Side-chain changes in a minibinder against an NTF2 family protein

The target was a nuclear transport factor 2 (NTF2) family protein from Gemmatimonadetes, possibly a single domain of it. Its sequence: MRKFRVTLLLTAAILVAPAVADAQDDAEAGAVATVQALFDAMAARDGDAIRNLLTEGATFVATAETPDGVQVRESTGADFAASIGQPGPALLERMWDPHVMIEGPIAVVWTPYDFHVDGQFSHCGIDAVSLVHTSDGWKISSIAYTRETEDCEPSPLGPPPGD

The site included strand residues such as Ala62, Ala64, Arg73, Phe115, Val117 and Arg147, a helical stretch from Phe80 to Ile84, and loop residues such as Arg45, Gln86 to Pro89, Asp118 and Glu150.

The binder was a helical protein of 87 residues. Its starting sequence: MEELREKIEEYRELDEEQAEKYEELEELVEELEEVVEYGLGTPEEREELIKEAKKVFYDIYMSQPLPEMAVVYILFKELVDRVRELR

Modelled complex:
């Protein structure tokens, strides 16, 4: 009786990395949660919480289109945190359908937003949020945003809760 | 109340790009001060004036939220409360 040996060529399947996809989904969720935490800290007027979400040198750049061209107003994250940490009207910033781009320790969150002051609509626009991942988690390094008081599409979130 | 208008004027000088909005706010604040001093208007008229003043103030506030605006906000809120306390 001759022994028959068939050598099976085991081709290792190219590993699709589901763990990489899960880590990326967690990083995206973390970046978005950091932006949401900023909005929550603004609503609480918690200047220290705001500072803890920002890099030390964070910058804020507001833009608005006017008949005379684009207005640009720059401020620091430190001045923003100090301002919001003072007494003031109730603030509510909301986002929907954020777009996230991530590569390693950097992210960009691009999101439509609306803003209500003492329960009344104030403005809408786009937040372009740059983030870095530190040993303490995601921190916001800059926000560039548009500010529009007219021609805002209704938010898919509907009117804010209130009386 | 004189302090509120002085603060608005100081802030207007720092932000000339919004001078028309600051002037509008100063006029609305003066109207509210007259309401308090002389008891002017119906409750409905007073609330409409408050709403108009708040709209202008919040628009200015949101365009440049500086820490100095906290004093303006506190004084503005005190004025609104005094108008609402009228009979």

All structures and effects came from comparing computer predictions, and none was measured. Each variant was built on and judged against the parent sequence, meaning the best design up to that point.

The first change was Q64H, in the binder's third helix. The starting design had no reliable placement on the target, so none of its residues, Gln64 included, had known partners. The predicted outcome for binding was a decline. The histidine variant could not be placed either, which left no contacts to explain the result.

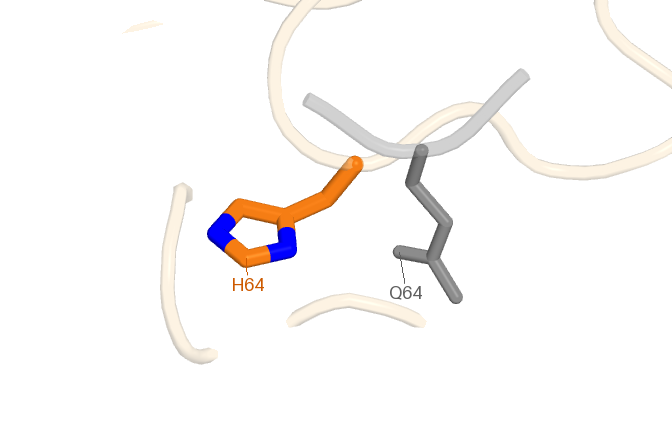
Q64H, with no target residue near enough to draw; close-ups show the old side chain in gray, the new in orange and target residues in blue. Each close-up shows one of several predicted models, with close polar atoms joined by dashes; some don't hold up in repeat predictions, and the text doesn't count them.

S63D put a negative charge on the neighboring binder position, Ser63. Following this change, the modelled complex was less stable. Its arrangement remained uncertain, with no dependable partner for the aspartate.

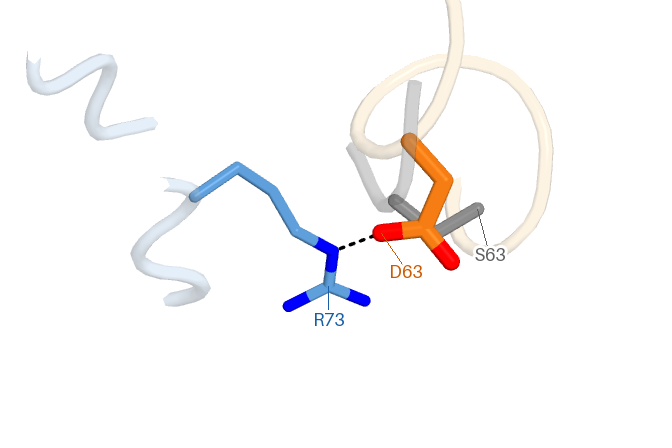
S63D, with the target's Arg73.

Q64R replaced the binder's neutral Gln64 with a long, positive side chain. Basically, this pushed predicted binding downward. No trustworthy binding mode emerged, so the cause stayed unknown.

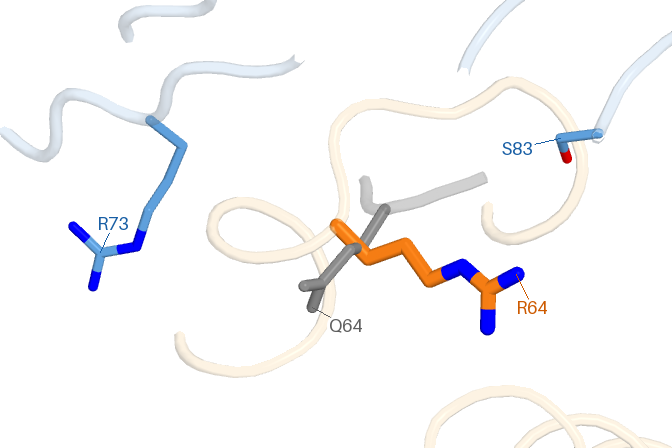
Q64R, with the target's Arg73 and Ser83.

E17P+S63R+Y73I+I74R altered the binder's Glu17 in a loop, Ser63 in the third helix, and Tyr73 and Ile74 in the fourth. Once this variant was considered, binding was expected to decrease relative to the parent sequence. Its position on the target was unresolved, and no single change could be blamed.

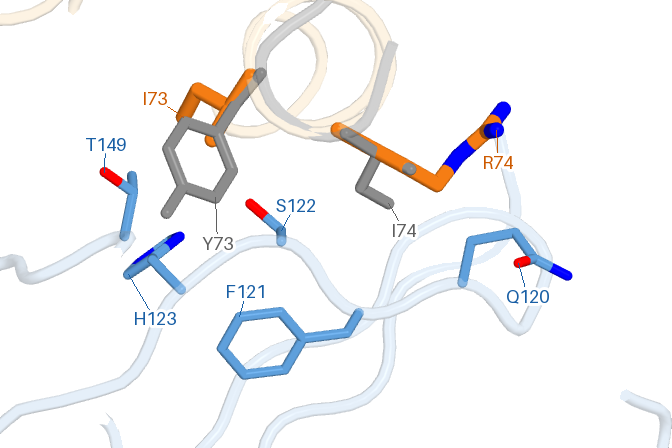
Y73I and I74R, with the target's Gln120, Phe121, Ser122, His123 and Thr149.

L66K+Y73W put a charge on the binder's Leu66, in the loop between the third and fourth helices, and enlarged the ring of Tyr73. The computed outcome for binding was a decline. Again there was no settled interface to account for it.

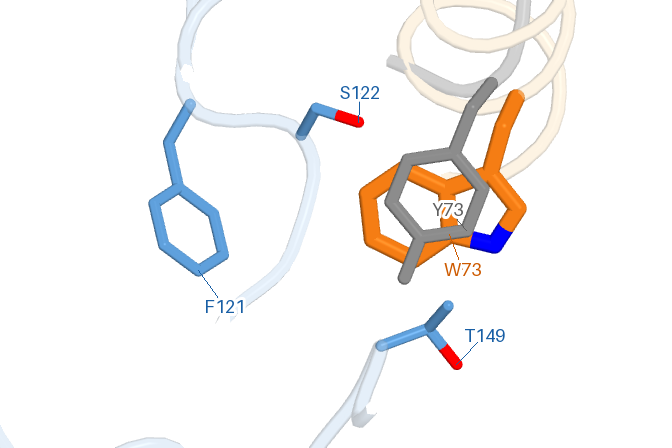
Y73W, with the target's Phe121, Ser122 and Thr149.

M62F+S63W+Q64Y+Y73W placed aromatic rings at the binder's Met62, Ser63 and Gln64, along with tryptophan at Tyr73. Following these changes, the predicted complex was about equally stable. This variant did, however, take up a defined position. Binder Phe62 lay against the target's Leu91, Phe115 and Val117, and binder Trp63 covered target residues Ala62, Thr63, Ala64, Gln71, Arg73 and Arg147. Binder Tyr64 leaned on the target's Arg73, and binder Trp73 on its Pro87, Gly88 and Pro89. The rings outlined surfaces available for packing, but without a net gain they were not kept.

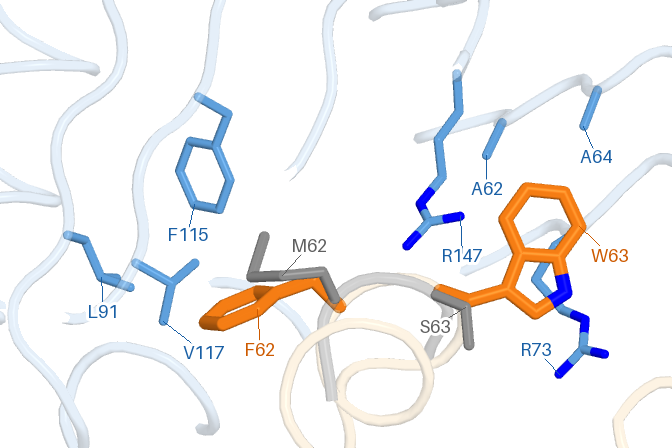
M62F and S63W, with the target's Ala62, Ala64, Arg73, Leu91, Phe115, Val117 and Arg147.

S63A+Y73D removed the hydroxyl of the binder's Ser63 and traded its Tyr73 for a small acid. Basically, the pair pushed modelled binding downward. The variant had no convincing placement, and the two effects could not be separated.

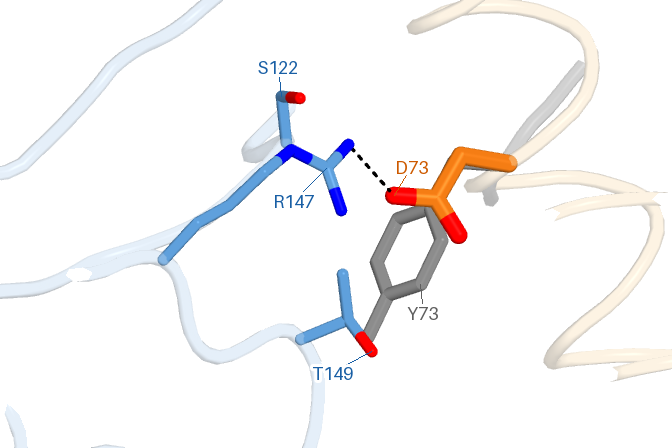
Y73D, with the target's Ser122, Arg147 and Thr149.

Y58N+P67Y took a ring from the binder's Tyr58, in the third helix, and added one at Pro67, at the start of the fourth. For this variant, binding was expected to decrease relative to the parent sequence, still the starting design. No reliable contacts were available to say why.

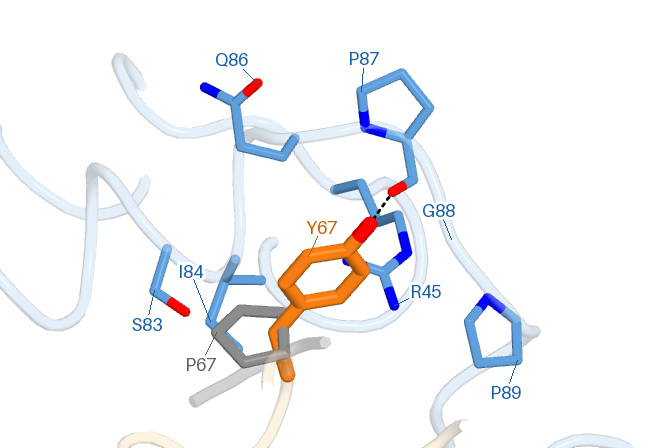
P67Y, with the target's Arg45, Ser83, Ile84, Gln86, Pro87, Gly88 and Pro89.

P65L replaced the binder's Pro65, in the loop just after the third helix. The predicted outcome for binding was an improvement. The binder now had a defined position, with Leu65 resting on the target's Phe80 and its backbone hydrogen bonding to the target's Ser83. Leucine probably offered the phenyl ring a better hydrophobic partner, and removing proline may also have freed the loop to fit. P65L entered the parent sequence.

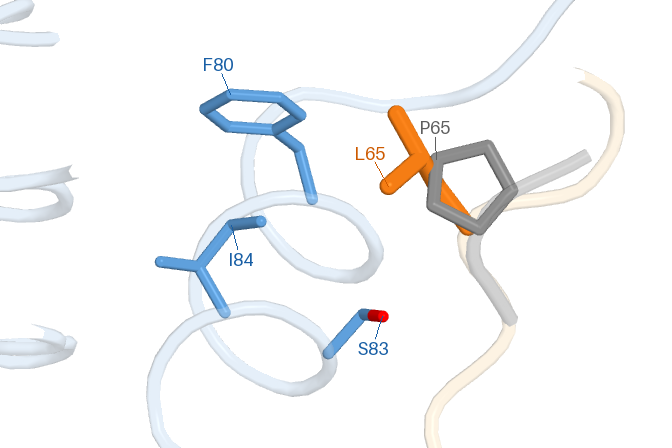
P65L, with the target's Phe80, Ser83 and Ile84.

Q64Y came next, at a binder glutamine that only grazed the target's Arg73. Following this change, the modelled complex was about as stable as before. The tyrosine packed against Arg73, and a salt bridge appeared between binder Asp59 and target Arg147. These added contacts brought no clear benefit, and Gln64 stayed.

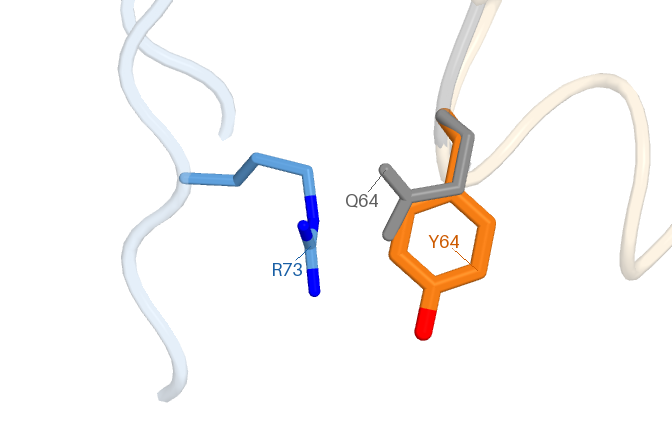
Q64Y, with the target's Arg73.

P67V changed the binder's Pro67, which sat against Ala82 and Ser83 of the target helix. Basically, it pushed predicted binding sharply downward. The binder no longer had a dependable placement. Proline often suits the start of a helix, and with these particular neighbors its rigidity may have been holding the loop in shape. The change was dropped.

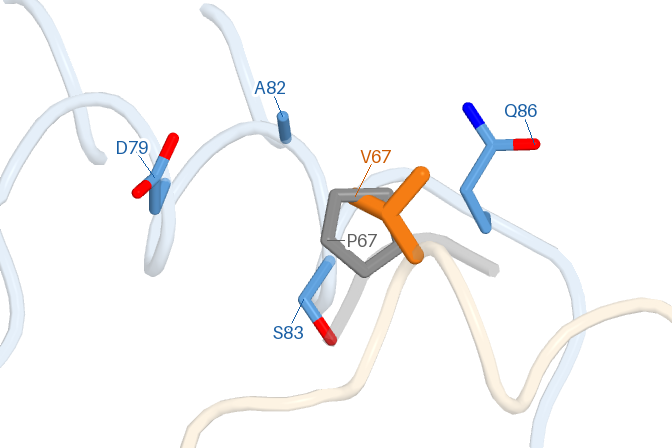
P67V, with the target's Asp79, Ala82, Ser83 and Gln86.

V71P+Y73W altered the binder's fourth helix, where Val71 made no consistent contact and Tyr73 lay on the target's Pro87, Gly88 and Pro89. With this variant, binding was expected to increase relative to the parent sequence. Pro71 also lacked a steady partner, while Trp73 covered the same loop as the tyrosine had. A broader ring plausibly suited the flat proline and glycine surface, but Y73W had brought no gain in its earlier combinations, and Pro71 could have acted through helix shape. Both changes were carried forward, with the credit undivided.

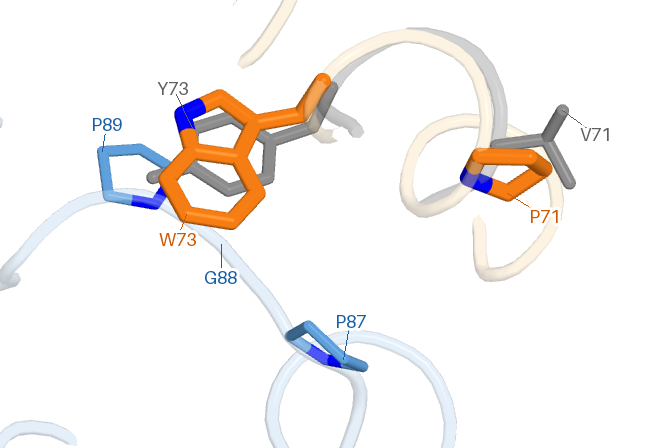
Y73W and V71P, with the target's Pro87, Gly88 and Pro89.

S63A was then tried alone, at a binder serine that had a backbone hydrogen bond with the target's Arg73. The computed outcome for binding was essentially no change. Alanine only brushed the target's Arg73 and Arg147. Binder Asp15 gained a salt bridge to that Arg73, while binder Pro67 lost touch with target Ala82. The serine hydroxyl seemed dispensable, but alanine offered no advantage and was not adopted.

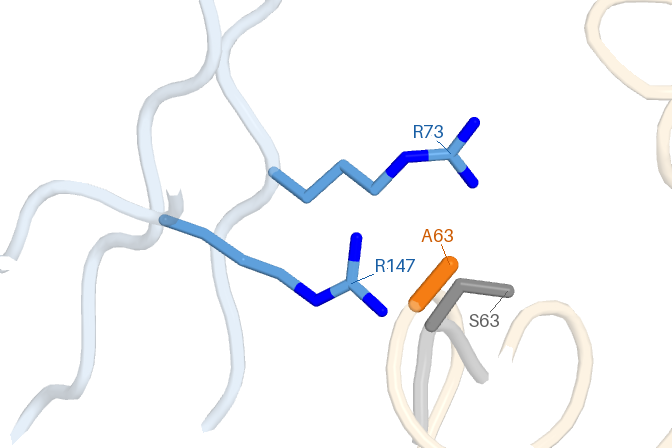
S63A, with the target's Arg73 and Arg147.

Y11L+S63W changed the same serine together with Tyr11, a residue in the binder's first helix with no lasting target contact. Following these changes, the predicted complex was more stable. Leu11 stayed off the interface, whereas Trp63 spread across the target's Ala62, Thr63, Ala64, Gln71, Val72, Arg73 and Arg147. Binder Gln64 also settled against target Arg73, although binder Pro67 drew back from target Ala82 and Ser83. The small alanines probably left room for an indole, which could also pack along the arginine side chains. That made tryptophan the likelier contributor, though it was never tested alone. Both changes joined the parent sequence.

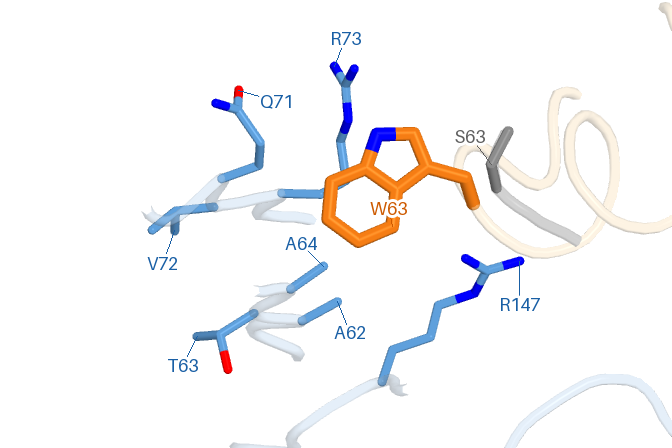
S63W, with the target's Ala62, Thr63, Ala64, Gln71, Val72, Arg73 and Arg147.

M62L+Q64H+L66S+P67V reworked the end of the third helix and the turn beyond it. Binder Met62 had packed on the target's Phe115, Val117 and His123, and Gln64 on its Arg73, while Leu66 and Pro67 scarcely reached its Ser83. Basically, the set pushed modelled binding upward. Leu62 kept Phe115 and Val117, and His64 and Ser66 made only glancing contact. Val67 packed against the target's Ala82 and Gln86 and formed a backbone hydrogen bond to Ser83, while Leu65 lost its own bond to that serine.

Elsewhere, binder Lys55 gained a salt bridge to target Glu150, and backbone hydrogen bonds linked binder Lys51 to target Gln120 and binder Trp63 to target Arg73. Binder Glu17 lost its salt bridge to that arginine, and Trp63 left target Thr63. Q64H and P67V had each lowered predicted binding alone in earlier parents, so their effects appeared to depend on context. Perhaps the loop, now beside Trp63 and carrying serine, could seat valine differently. All four changes were kept.

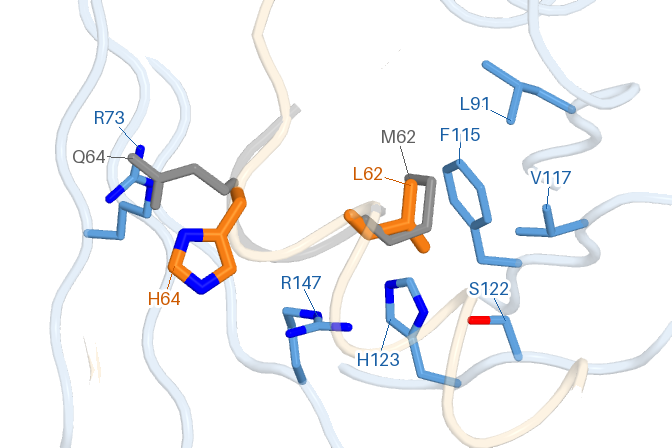
M62L and Q64H, with the target's Arg73, Leu91, Phe115, Val117, Ser122, His123 and Arg147.

Y58Q+Y61Q+L65Y+S66G altered the third helix and the same loop. Binder Tyr58 had packed on the target's Pro89, Val117 and Asp118 and hydrogen bonded to Asp118. Binder Tyr61 had touched target Pro89 and hydrogen bonded to Arg45. Binder Leu65 had rested on target Phe80 and Ser83, and Ser66 had just skimmed Ser83. Once this variant was considered, binding was expected to fall far below that of the parent sequence. No credible placement remained. Glutamine probably could not replace the tyrosines' combination of ring packing and polar reach, though a bulkier residue at 65 or a floppier loop could also have been responsible. The set was discarded.

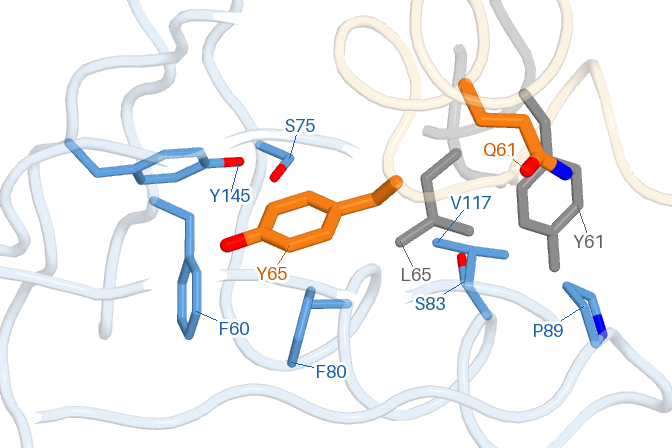
L65Y and Y61Q, with the target's Phe60, Ser75, Phe80, Ser83, Pro89, Val117 and Tyr145.

The best design overall therefore carried Y11L+M62L+S63W+Q64H+P65L+L66S+P67V+V71P+Y73W. It was predicted to bind far better than the start, with a confidently modelled interface. Its sequence: MEELREKIEELRELDEEQAEKYEELEELVEELEEVVEYGLGTPEEREELIKEAKKVFYDIYLWHLSVEMAPVWILFKELVDRVRELR

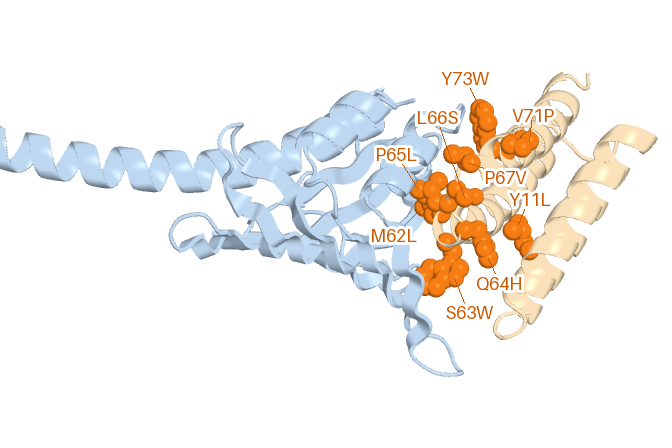
The final complex, with the target in pale blue, the binder in pale orange and side chains that differ from the start as orange spheres.

The predictions favored an interface carried by the binder's third helix, the following loop and the start of the fourth helix. Leucine at binder position 65, against the target's Phe80, was the only gain traced to a single change. The favored design also had tryptophan at 63 over the target's Ala62, Ala64 and Arg73, a hydrophobic residue at 62 on Phe115 and Val117, and an aromatic ring at 73 on the Pro87 to Pro89 loop. Tyrosines at 58 and 61 packed on target Pro89 while hydrogen bonding to Asp118 and Arg45, respectively. Around this core, binder Lys54, Lys55 and Asp59 complemented the target's Asp118, Glu150 and Arg147, although these pairs were not tested directly.

The predictions disfavored variants with a charge at binder position 63 or 64, a non-aromatic residue at 73, or a polar amide in place of Tyr58 or Tyr61. That evidence came from combined changes or from designs with no clear placement, so it was tentative. Extra aromatic packing at 64 earned nothing clear, and valine at 67 was favored only alongside changes to its neighbors.